The binder, an antibody Fv, covers a surface of a DUF1828 domain-containing protein made up of strands, their neighbouring loops and parts of nearby helices. Acidic side chains are plentiful there, interspersed with aromatic and aliphatic ones.

Target sequence: MNIEVIQTDALDELNDMMAFWYLPDEKIISDDGWTYHEVYEETPQTEELAIRCCERFFCEFYQAEKEFIYRLKDNEDKETGITRLIQAITMFNTLYFK

Starting design: VH: EVQLVQSGAEVKKPGASVKVSCKASGYTSKIRRIHWVRQAPGQGLEWIGGIRTFSGRAFYRRKFQGRVTMTADTSTSTVYMELSSLRSEDTAVYYCARFATLVYDPRDYWGQGTLVTVSS VL: DVQVTQSPSSLSASVGDRVTITCRSSQSLVYGYGINVLSWYLHKPGKAPQLLIYEASNRASGVPDRFSGSGSGTDFTLTISSLQPEDFATYYCQQGLDSPLTFGQGTKVEIK

The two are predicted to dock like this:
Amino acid sequence: MNIEVIQTDALDELNDMMAFWYLPDEKIISDDGWTYHEVYEETPQTEELAIRCCERFFCEFYQAEKEFIYRLKDNEDKETGITRLIQAITMFNTLYFK
Amino acid sequence: EVQLVQSGAEVKKPGASVKVSCKASGYTSKIRRIHWVRQAPGQGLEWIGGIRTFSGRAFYRRKFQGRVTMTADTSTSTVYMELSSLRSEDTAVYYCARFATLVYDPRDYWGQGTLVTVSS
Amino acid sequence: DVQVTQSPSSLSASVGDRVTITCRSSQSLVYGYGINVLSWYLHKPGKAPQLLIYEASNRASGVPDRFSGSGSGTDFTLTISSLQPEDFATYYCQQGLDSPLTFGQGTKVEIK
Repeated sequence: MNIEVIQTDALDELNDMMAFWYLPDEKIISDDGWTYHEVYEETPQTEELAIRCCERFFCEFYQAEKEFIYRLKDNEDKETGITRLIQAITMFNTLYFK
Repeated sequence: EVQLVQSGAEVKKPGASVKVSCKASGYTSKIRRIHWVRQAPGQGLEWIGGIRTFSGRAFYRRKFQGRVTMTADTSTSTVYMELSSLRSEDTAVYYCARFATLVYDPRDYWGQGTLVTVSS
Repeated sequence: DVQVTQSPSSLSASVGDRVTITCRSSQSLVYGYGINVLSWYLHKPGKAPQLLIYEASNRASGVPDRFSGSGSGTDFTLTISSLQPEDFATYYCQQGLDSPLTFGQGTKVEIK
């Protein structure tokens, strides 16, 4: 069992609390594609928006799996990564869903 | 080590449905996404869709939407692909797979394949 | 949809030959800051496909050094530096950048 579910108090565009998956062996935190699944129509423009939102907060948008990811640096507190992901996802949701 | 074991070959009539299972063994927590790929006789590999096993959310190639359903049972570490309204061109070997990703694990895992034959 | 097209469709070669297969994508396959999401597979009848190369140039675990991948953007190449008896198979490229994920039509490598 190498996956840890992280429940947060941050709200998504539906006012549901965000949850993330921590994969300690891979040193990543991921939304498992939950955010991008809500996009009305997948286009290059919506992917570019996700990429730009991720870049601002040191996250990645992994296009192959349509997921928001934070890669932990050595000895980095996972709480920093959770905060970065919340920021990137919140910016994306605000800009895409208004 | 991870292994994907699929259910056995099936023979179906046009209009029927088929449900193929794919059971993961070993370190099942590393199998978060399962994809389905088929190869019809004389044809190349064709991606059908995939499922996120934790959430149960599936995504399908447009040409299969409405005919394909993918589900996951985490208690048995098994995913299923059901294809309905079968036609003769659906005759193929169907594979379940977990694709390599640099993000998680650079290894891929494939099931042994399930031959589905659709004949009148 | 992103289409990938392989060349050639088939080829005949002898053990020891250098073999080159190309894959061309209808769109750039670059993800993020420079990852090319292009994989190469080997497939033999009765067996599951075997991953050879991922992300254009990374050799999968247990794959011999004679297999190499190169290219970026829209143009990619699989090279087998010295063909072995077990390498006679059909090879596929696959793009994983965007859904639907698509495979090339295949290149059959046959014994001369």

All structures and binding effects described here are computed, not measured. Binder residues are marked VH or VL, and unmarked residues belong to the target. Numbering is sequential along each chain and follows no antibody scheme.

## Round 1: VH 52 and VL 31

With VH arginine 52 to glycine and VL tyrosine 31 to leucine, the binder is predicted to grip the target worse than the starting design. Neither design can be placed reliably on the target, so contacts cannot explain these CDR-H2 and CDR-L1 changes. The start remains the running best.

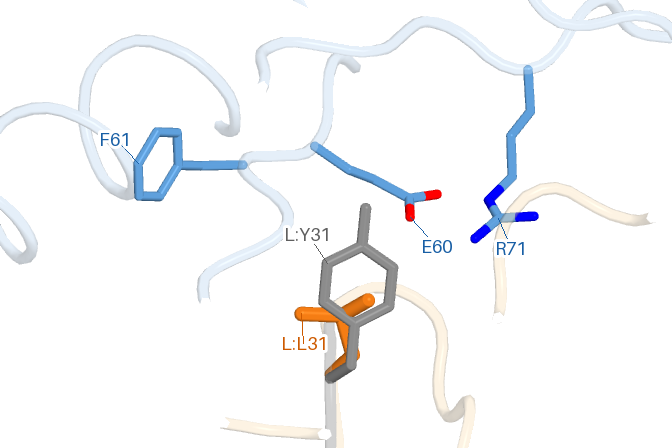
VL tyrosine 31 to leucine, with the old binder laid onto the new pose, the old side chain gray, the new one orange, and target Glu60, Phe61 and Arg71 blue. In every panel, a dashed line is a polar contact in that particular model; only those that persist from model to model count as bonds in the text.

## Round 2: VH 32 and VH 102

The variant assessed here carries VH arginine 32 to tyrosine and VH leucine 102 to proline, and its predicted binding is far stronger than that of the running best. A well-defined complex emerges. In CDR-H1, VH Tyr32 rests against Ile3, Leu23 and Glu26 and hydrogen-bonds to that glutamate. In CDR-H3, VH Pro102 lies against Tyr62.

An aromatic ring plausibly suits the partly hydrophobic patch better than arginine, and proline may steady its loop, but their contributions cannot be separated here. Both are carried forward.

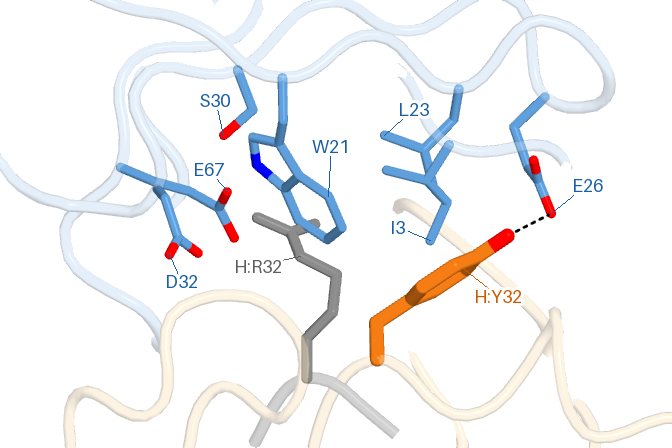
VH arginine 32 to tyrosine, among target residues including Ile3, Leu23 and Glu26.

## Round 3: VH 33 and VL 98

As for VH arginine 33 to tyrosine with VL aspartate 98 to tyrosine, the binder ends up binding far worse in the prediction. VH Arg33, in CDR-H1, forms salt bridges with Asp32, Glu65 and Glu67. VL Asp98, in CDR-L3, touches Gln63 and pairs with Lys66, though it sits near the like-charged Glu47. Tyrosine can replace none of these ion pairs. The variant has no dependable placement and is dropped.

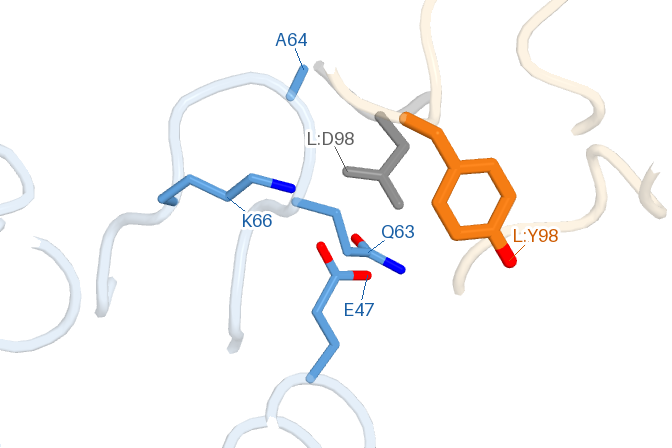
VL aspartate 98 to tyrosine, laid onto the earlier design's pose, with target Glu47, Gln63, Ala64 and Lys66.

## Round 4: VL 97

If VL leucine 97 to histidine goes ahead, the running best is expected to be matched as a binder. This CDR-L3 position bonds to Ala64 backbone to backbone with either residue, which may explain the tolerance. Histidine adds contact with Gln63, while VL Asp98 leaves Gln63 and VH Tyr32 leaves Glu26. Leucine stays.

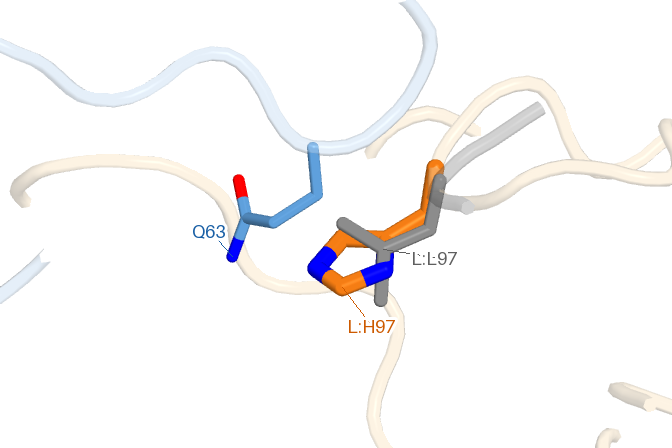
VL leucine 97 to histidine beside target Gln63.

## Round 5: VH 57 and VL 99

Swap in VH arginine 57 to glutamine and VL serine 99 to tryptophan, and the design is computed to be a far weaker binder. In CDR-H2, VH Arg57 hydrogen-bonds to the Asp32 backbone and leans on Trp34, whereas glutamine engages His37. VL Trp99 keeps serine's bond to the Ala64 backbone and spreads over Ala64, Glu65 and Lys66, while VL Asp98 loses Gln63.

Removing a positive charge near acidic residues, or crowding CDR-L3, could outweigh the added packing. Neither change is kept.

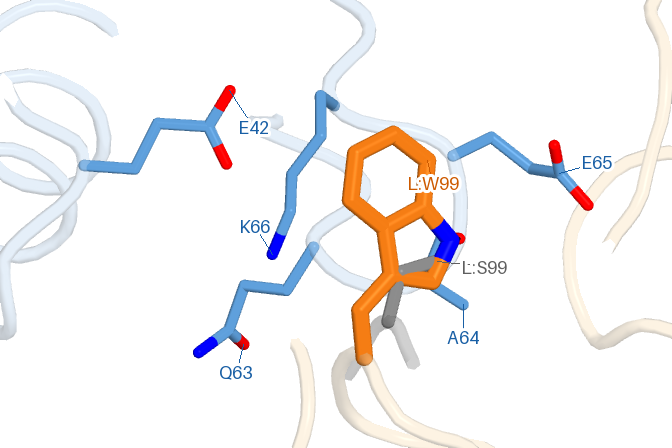
VL serine 99 to tryptophan, with target Glu42 and Gln63 through Lys66.

## Round 6: VH 30 and VL 98

Due to VH lysine 30 to threonine and VL aspartate 98 to tyrosine, the modelled interaction is reinforced. VH Thr30 gives up lysine's salt bridge to Glu26 and makes no lasting contact. VL Tyr98 still touches Gln63, shedding both the Lys66 salt bridge and the like-charge approach to Glu47. Elsewhere, VH Tyr32 releases Glu26 and VL Ser99 loses its bond to Ala64.

Relief of repulsion may outweigh these losses, although neither change is tested alone. Both are carried forward. Since VL Tyr98 is acceptable here, losing VH Arg33 is the likelier cause of the setback in round 3.

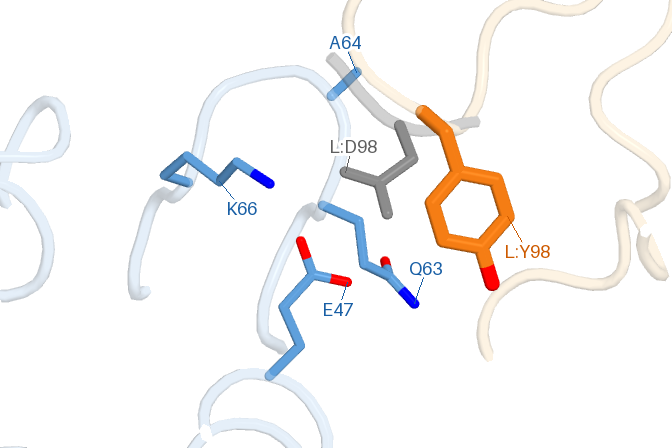
VL aspartate 98 to tyrosine near target Glu47, Gln63, Ala64 and Lys66.

## Round 7: VH 30

With VH threonine 30 to methionine, the binder is predicted to grip the target about the same. Neither side chain consistently reaches the target from this CDR-H1 position, which fits the neutral result. Threonine stays.

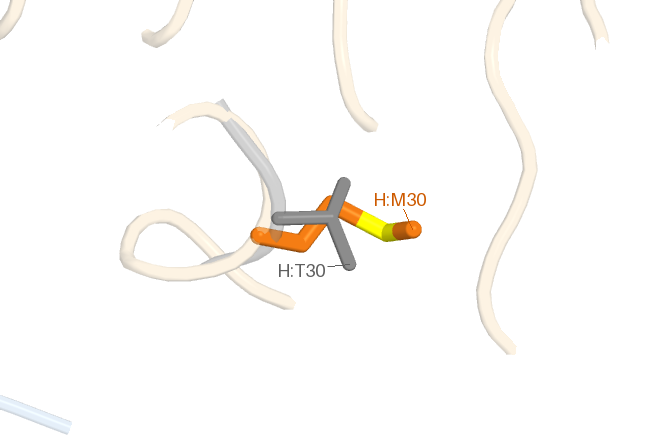
VH threonine 30 to methionine, with no target residue close enough to draw.

## Round 8: VL 31

Here it is the VL tyrosine 31 to valine variant that is assessed, and its computed binding is far weaker than that of the running best. The CDR-L1 tyrosine hydrogen-bonds to Glu60 and lies against Glu60 and Tyr62. Valine, shorter and without a hydroxyl, meets only Gln63.

The whole interface seems to shift. VH Tyr32 loses Ile3 and Leu23, and VH Arg33 loses its bridge to Asp32. New VH contacts with Glu65, Glu67 and Arg71 apparently fail to compensate, and tyrosine stays.

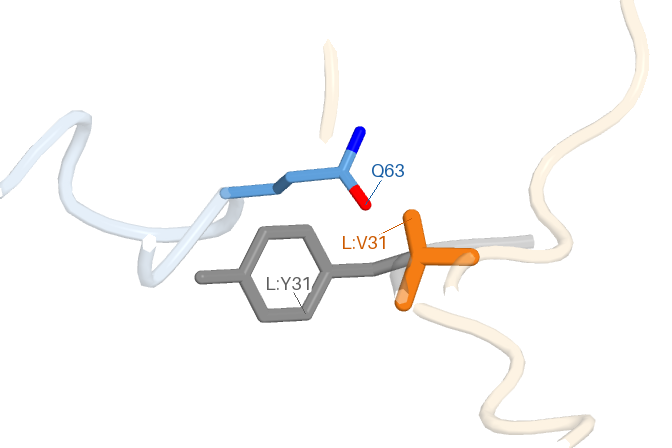
VL tyrosine 31 to valine near target Gln63, with the old binder laid onto the new pose.

## Round 9: VH 102

As for VH proline 102 to isoleucine, predicted binding ends up far worse. Both residues touch Tyr62 and hydrogen-bond to Arg71 through their own backbone, so the contacts do not explain the gap. Proline restricts backbone rotation and may hold CDR-H3 in a suitable shape, an idea also consistent with its replacing leucine in round 2. It is retained.

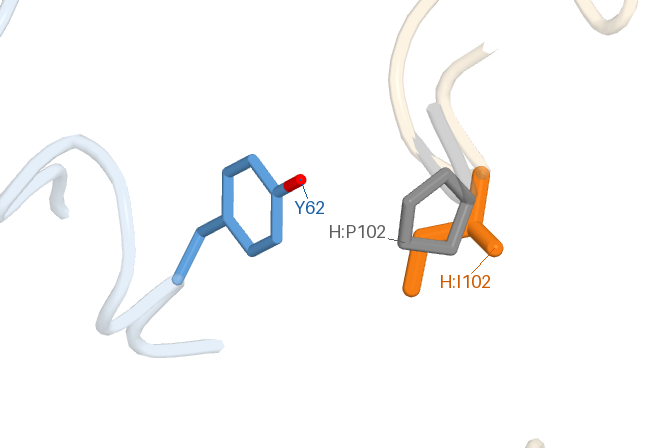
VH proline 102 to isoleucine beside target Tyr62.

## Round 10: VH 52 and VH 55

If VH arginine 52 to glutamate and VH serine 55 to arginine go ahead, the running best is predicted to be the better binder by far. In CDR-H2, VH Arg52 holds Glu65 by a salt bridge and a hydrogen bond to its backbone, while VH Ser55 bonds to Asp32.

The variant cannot be positioned with confidence. Glutamate would probably be repelled here, and arginine may be too bulky for serine's place. Both changes are discarded.

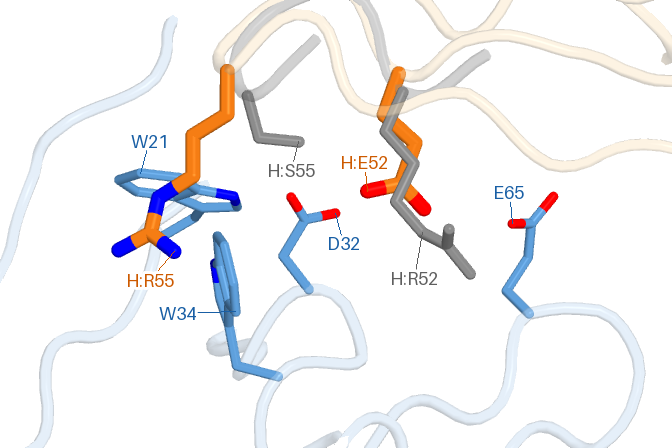
VH serine 55 to arginine and VH arginine 52 to glutamate, laid onto the earlier design's pose, with target Trp21, Asp32, Trp34 and Glu65.

## Round 11: VL 32

Change VL glycine 32 to tyrosine and the design ends up a stronger binder in the prediction. Glycine has no stable contact, whereas tyrosine reaches from CDR-L1 to nestle against Glu55, Glu60 and Phe61 and hydrogen-bond to the backbones of Ile51 and Phe61. Its ring and hydroxyl appear to recruit unused surface. Elsewhere, VH Tyr27 gains packing and a hydrogen bond with Asp25, and VH Tyr32 bonds to target Asp32. The change is carried forward.

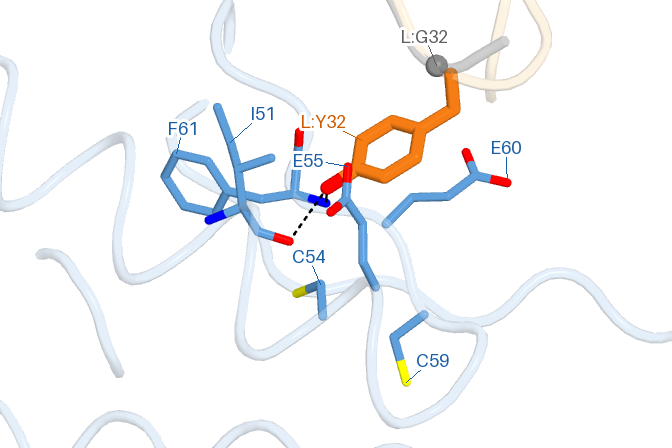
VL glycine 32 to tyrosine, among target residues including Ile51, Glu55, Glu60 and Phe61.

## Round 12: VH 32 and VH 35

After VH tyrosine 32 to leucine and VH histidine 35 to tyrosine, the predicted strength of the interaction is undisturbed. VH Leu32 keeps Ile3 and Leu23 and adds Met1 and Trp21, but loses the bond to target Asp32. VH Tyr35 hydrogen-bonds to Glu65, which histidine only grazes.

VH Thr30 and VL Ser99 gain packing, while VH Tyr27 loses Asp25 and VL Tyr32 loses its Ile51 bond. Gains and losses seem to cancel, and neither change is adopted.

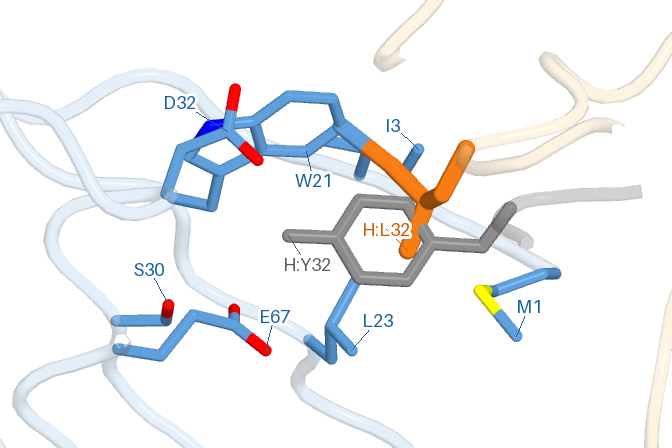
VH tyrosine 32 to leucine, among target residues including Met1, Ile3, Trp21 and Leu23.

## Round 13: VH 55 and VH 103

With VH serine 55 to glycine and VH valine 103 to tyrosine, the modelled grip on the target is worse. Glycine forfeits serine's bond to Asp32 and merely brushes Trp21. VH Tyr103 covers Ile28, Tyr62 and Ile69 as valine does, but loses the backbone bond to Arg71 and bonds to Glu67 in place of VH Tyr104.

Either change could be responsible, and gains elsewhere, including a VH Arg57 salt bridge to Asp32, seem insufficient. The running best stands.

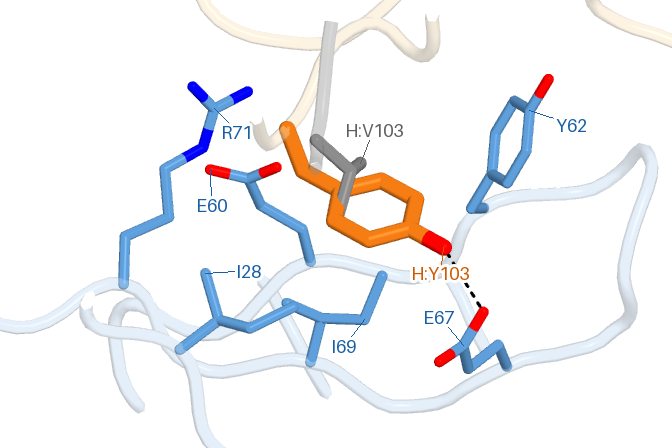
VH valine 103 to tyrosine, among target residues including Ile28, Tyr62, Glu67, Ile69 and Arg71.

## Round 14: VH 27 and VH 59

This variant combines VH tyrosine 27 to asparagine with VH phenylalanine 59 to asparagine, and its predicted binding is on par with the running best. VH Tyr27 touches Met1 and bonds to Asp25, and VH Phe59 rests on Glu65, while neither asparagine keeps a contact. These rings may be dispensable, or new VH packing on Glu26 and Tyr62 may offset their loss. The changes are not taken up.

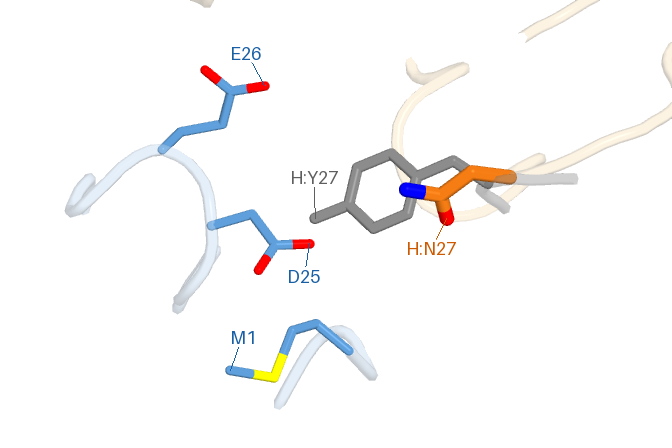
VH tyrosine 27 to asparagine near target Met1, Asp25 and Glu26.

## Round 15: VL 97 and VL 101

As for VL leucine 97 to serine with VL leucine 101 to tyrosine, the binder is expected to bind far worse. VL Leu97 lies against Gln63 and bonds backbone to backbone with Ala64, but serine only skims Gln63. VL Tyr101 bonds to the backbone of Ala64, a residue that VL Leu101 hardly reaches.

VL Tyr31 also loses packing on Glu60, and VL Tyr32 its Ile51 bond, suggesting that one or both CDR-L3 changes unseat CDR-L1. Both leucines stay.

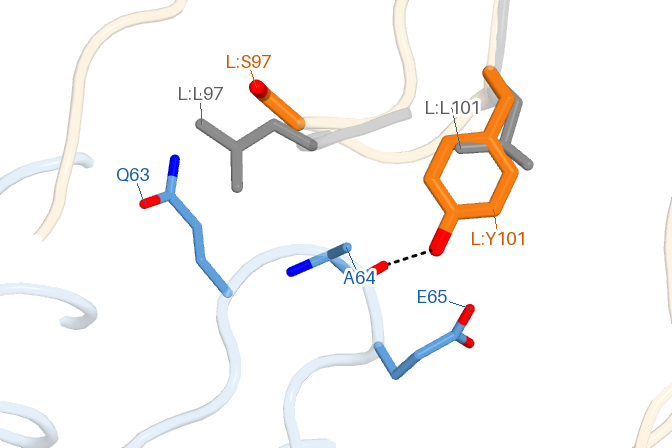
VL leucine 97 to serine and VL leucine 101 to tyrosine near target Gln63, Ala64 and Glu65, with the old binder laid onto the new pose.

## Round 16: VH 101

If VH threonine 101 to serine goes ahead, the running best is matched in computed binding. Serine hydrogen-bonds to Tyr62, which the CDR-H3 threonine scarcely meets. VH Tyr27 loses Asp25 and VH Tyr32 loses its bond to target Asp32, perhaps cancelling the gain. Threonine stays.

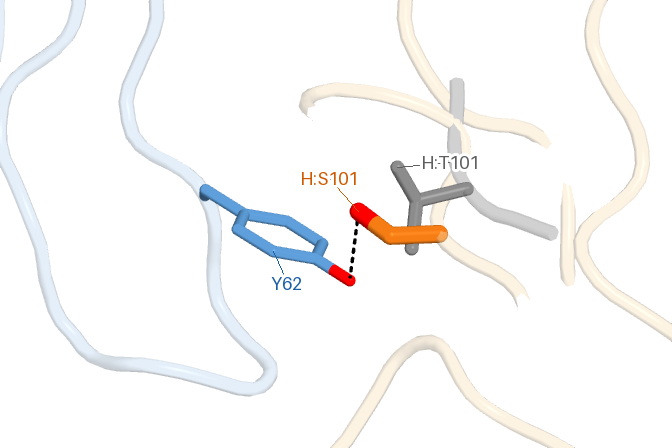
VH threonine 101 to serine beside target Tyr62.

## What the target wants

The overall best is the round 11 design, predicted to bind far better than the start. It carries five changes, giving VH Thr30, VH Tyr32, VH Pro102, VL Tyr32 and VL Tyr98.

Final design: VH: EVQLVQSGAEVKKPGASVKVSCKASGYTSTIYRIHWVRQAPGQGLEWIGGIRTFSGRAFYRRKFQGRVTMTADTSTSTVYMELSSLRSEDTAVYYCARFATPVYDPRDYWGQGTLVTVSS VL: DVQVTQSPSSLSASVGDRVTITCRSSQSLVYYYGINVLSWYLHKPGKAPQLLIYEASNRASGVPDRFSGSGSGTDFTLTISSLQPEDFATYYCQQGLYSPLTFGQGTKVEIK

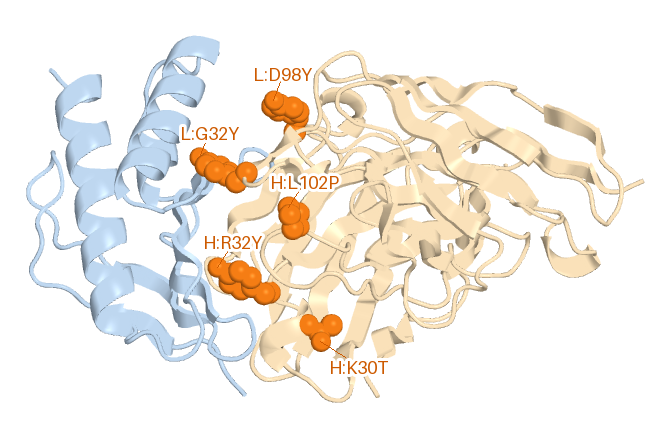
The final complex, with the target pale blue, the binder pale orange and the side chains that differ from the start as orange spheres.

The predictions most clearly favor three residues, each tested alone: VL Tyr31 against Glu60 and Tyr62, VL Tyr32 reaching Ile51 and Phe61, and VH Pro102 on Tyr62. Paired changes suggest, less firmly, keeping arginines at VH 33, 52 and 57 around the acidic cluster of Asp32, Glu65 and Glu67. They also support tyrosine or leucine at VH 32 over Ile3 and Leu23, and an uncharged residue such as tyrosine at VL 98.

The predictions also favor preserving the hydrogen bonds from VH Ser55 to Asp32, from the VH Val103 backbone to Arg71, and from the VL 97 backbone to Ala64. VH 27, 30, 59 and 101 appear more forgiving. The changes to avoid are removing or reversing positive charge at the acidic cluster, putting an aliphatic residue at VL 31, and replacing the CDR-H3 proline. Added bulk at VH 103, VL 99 or VL 101 also warrants caution, since each occurs in a pair predicted to bind more weakly despite new contacts.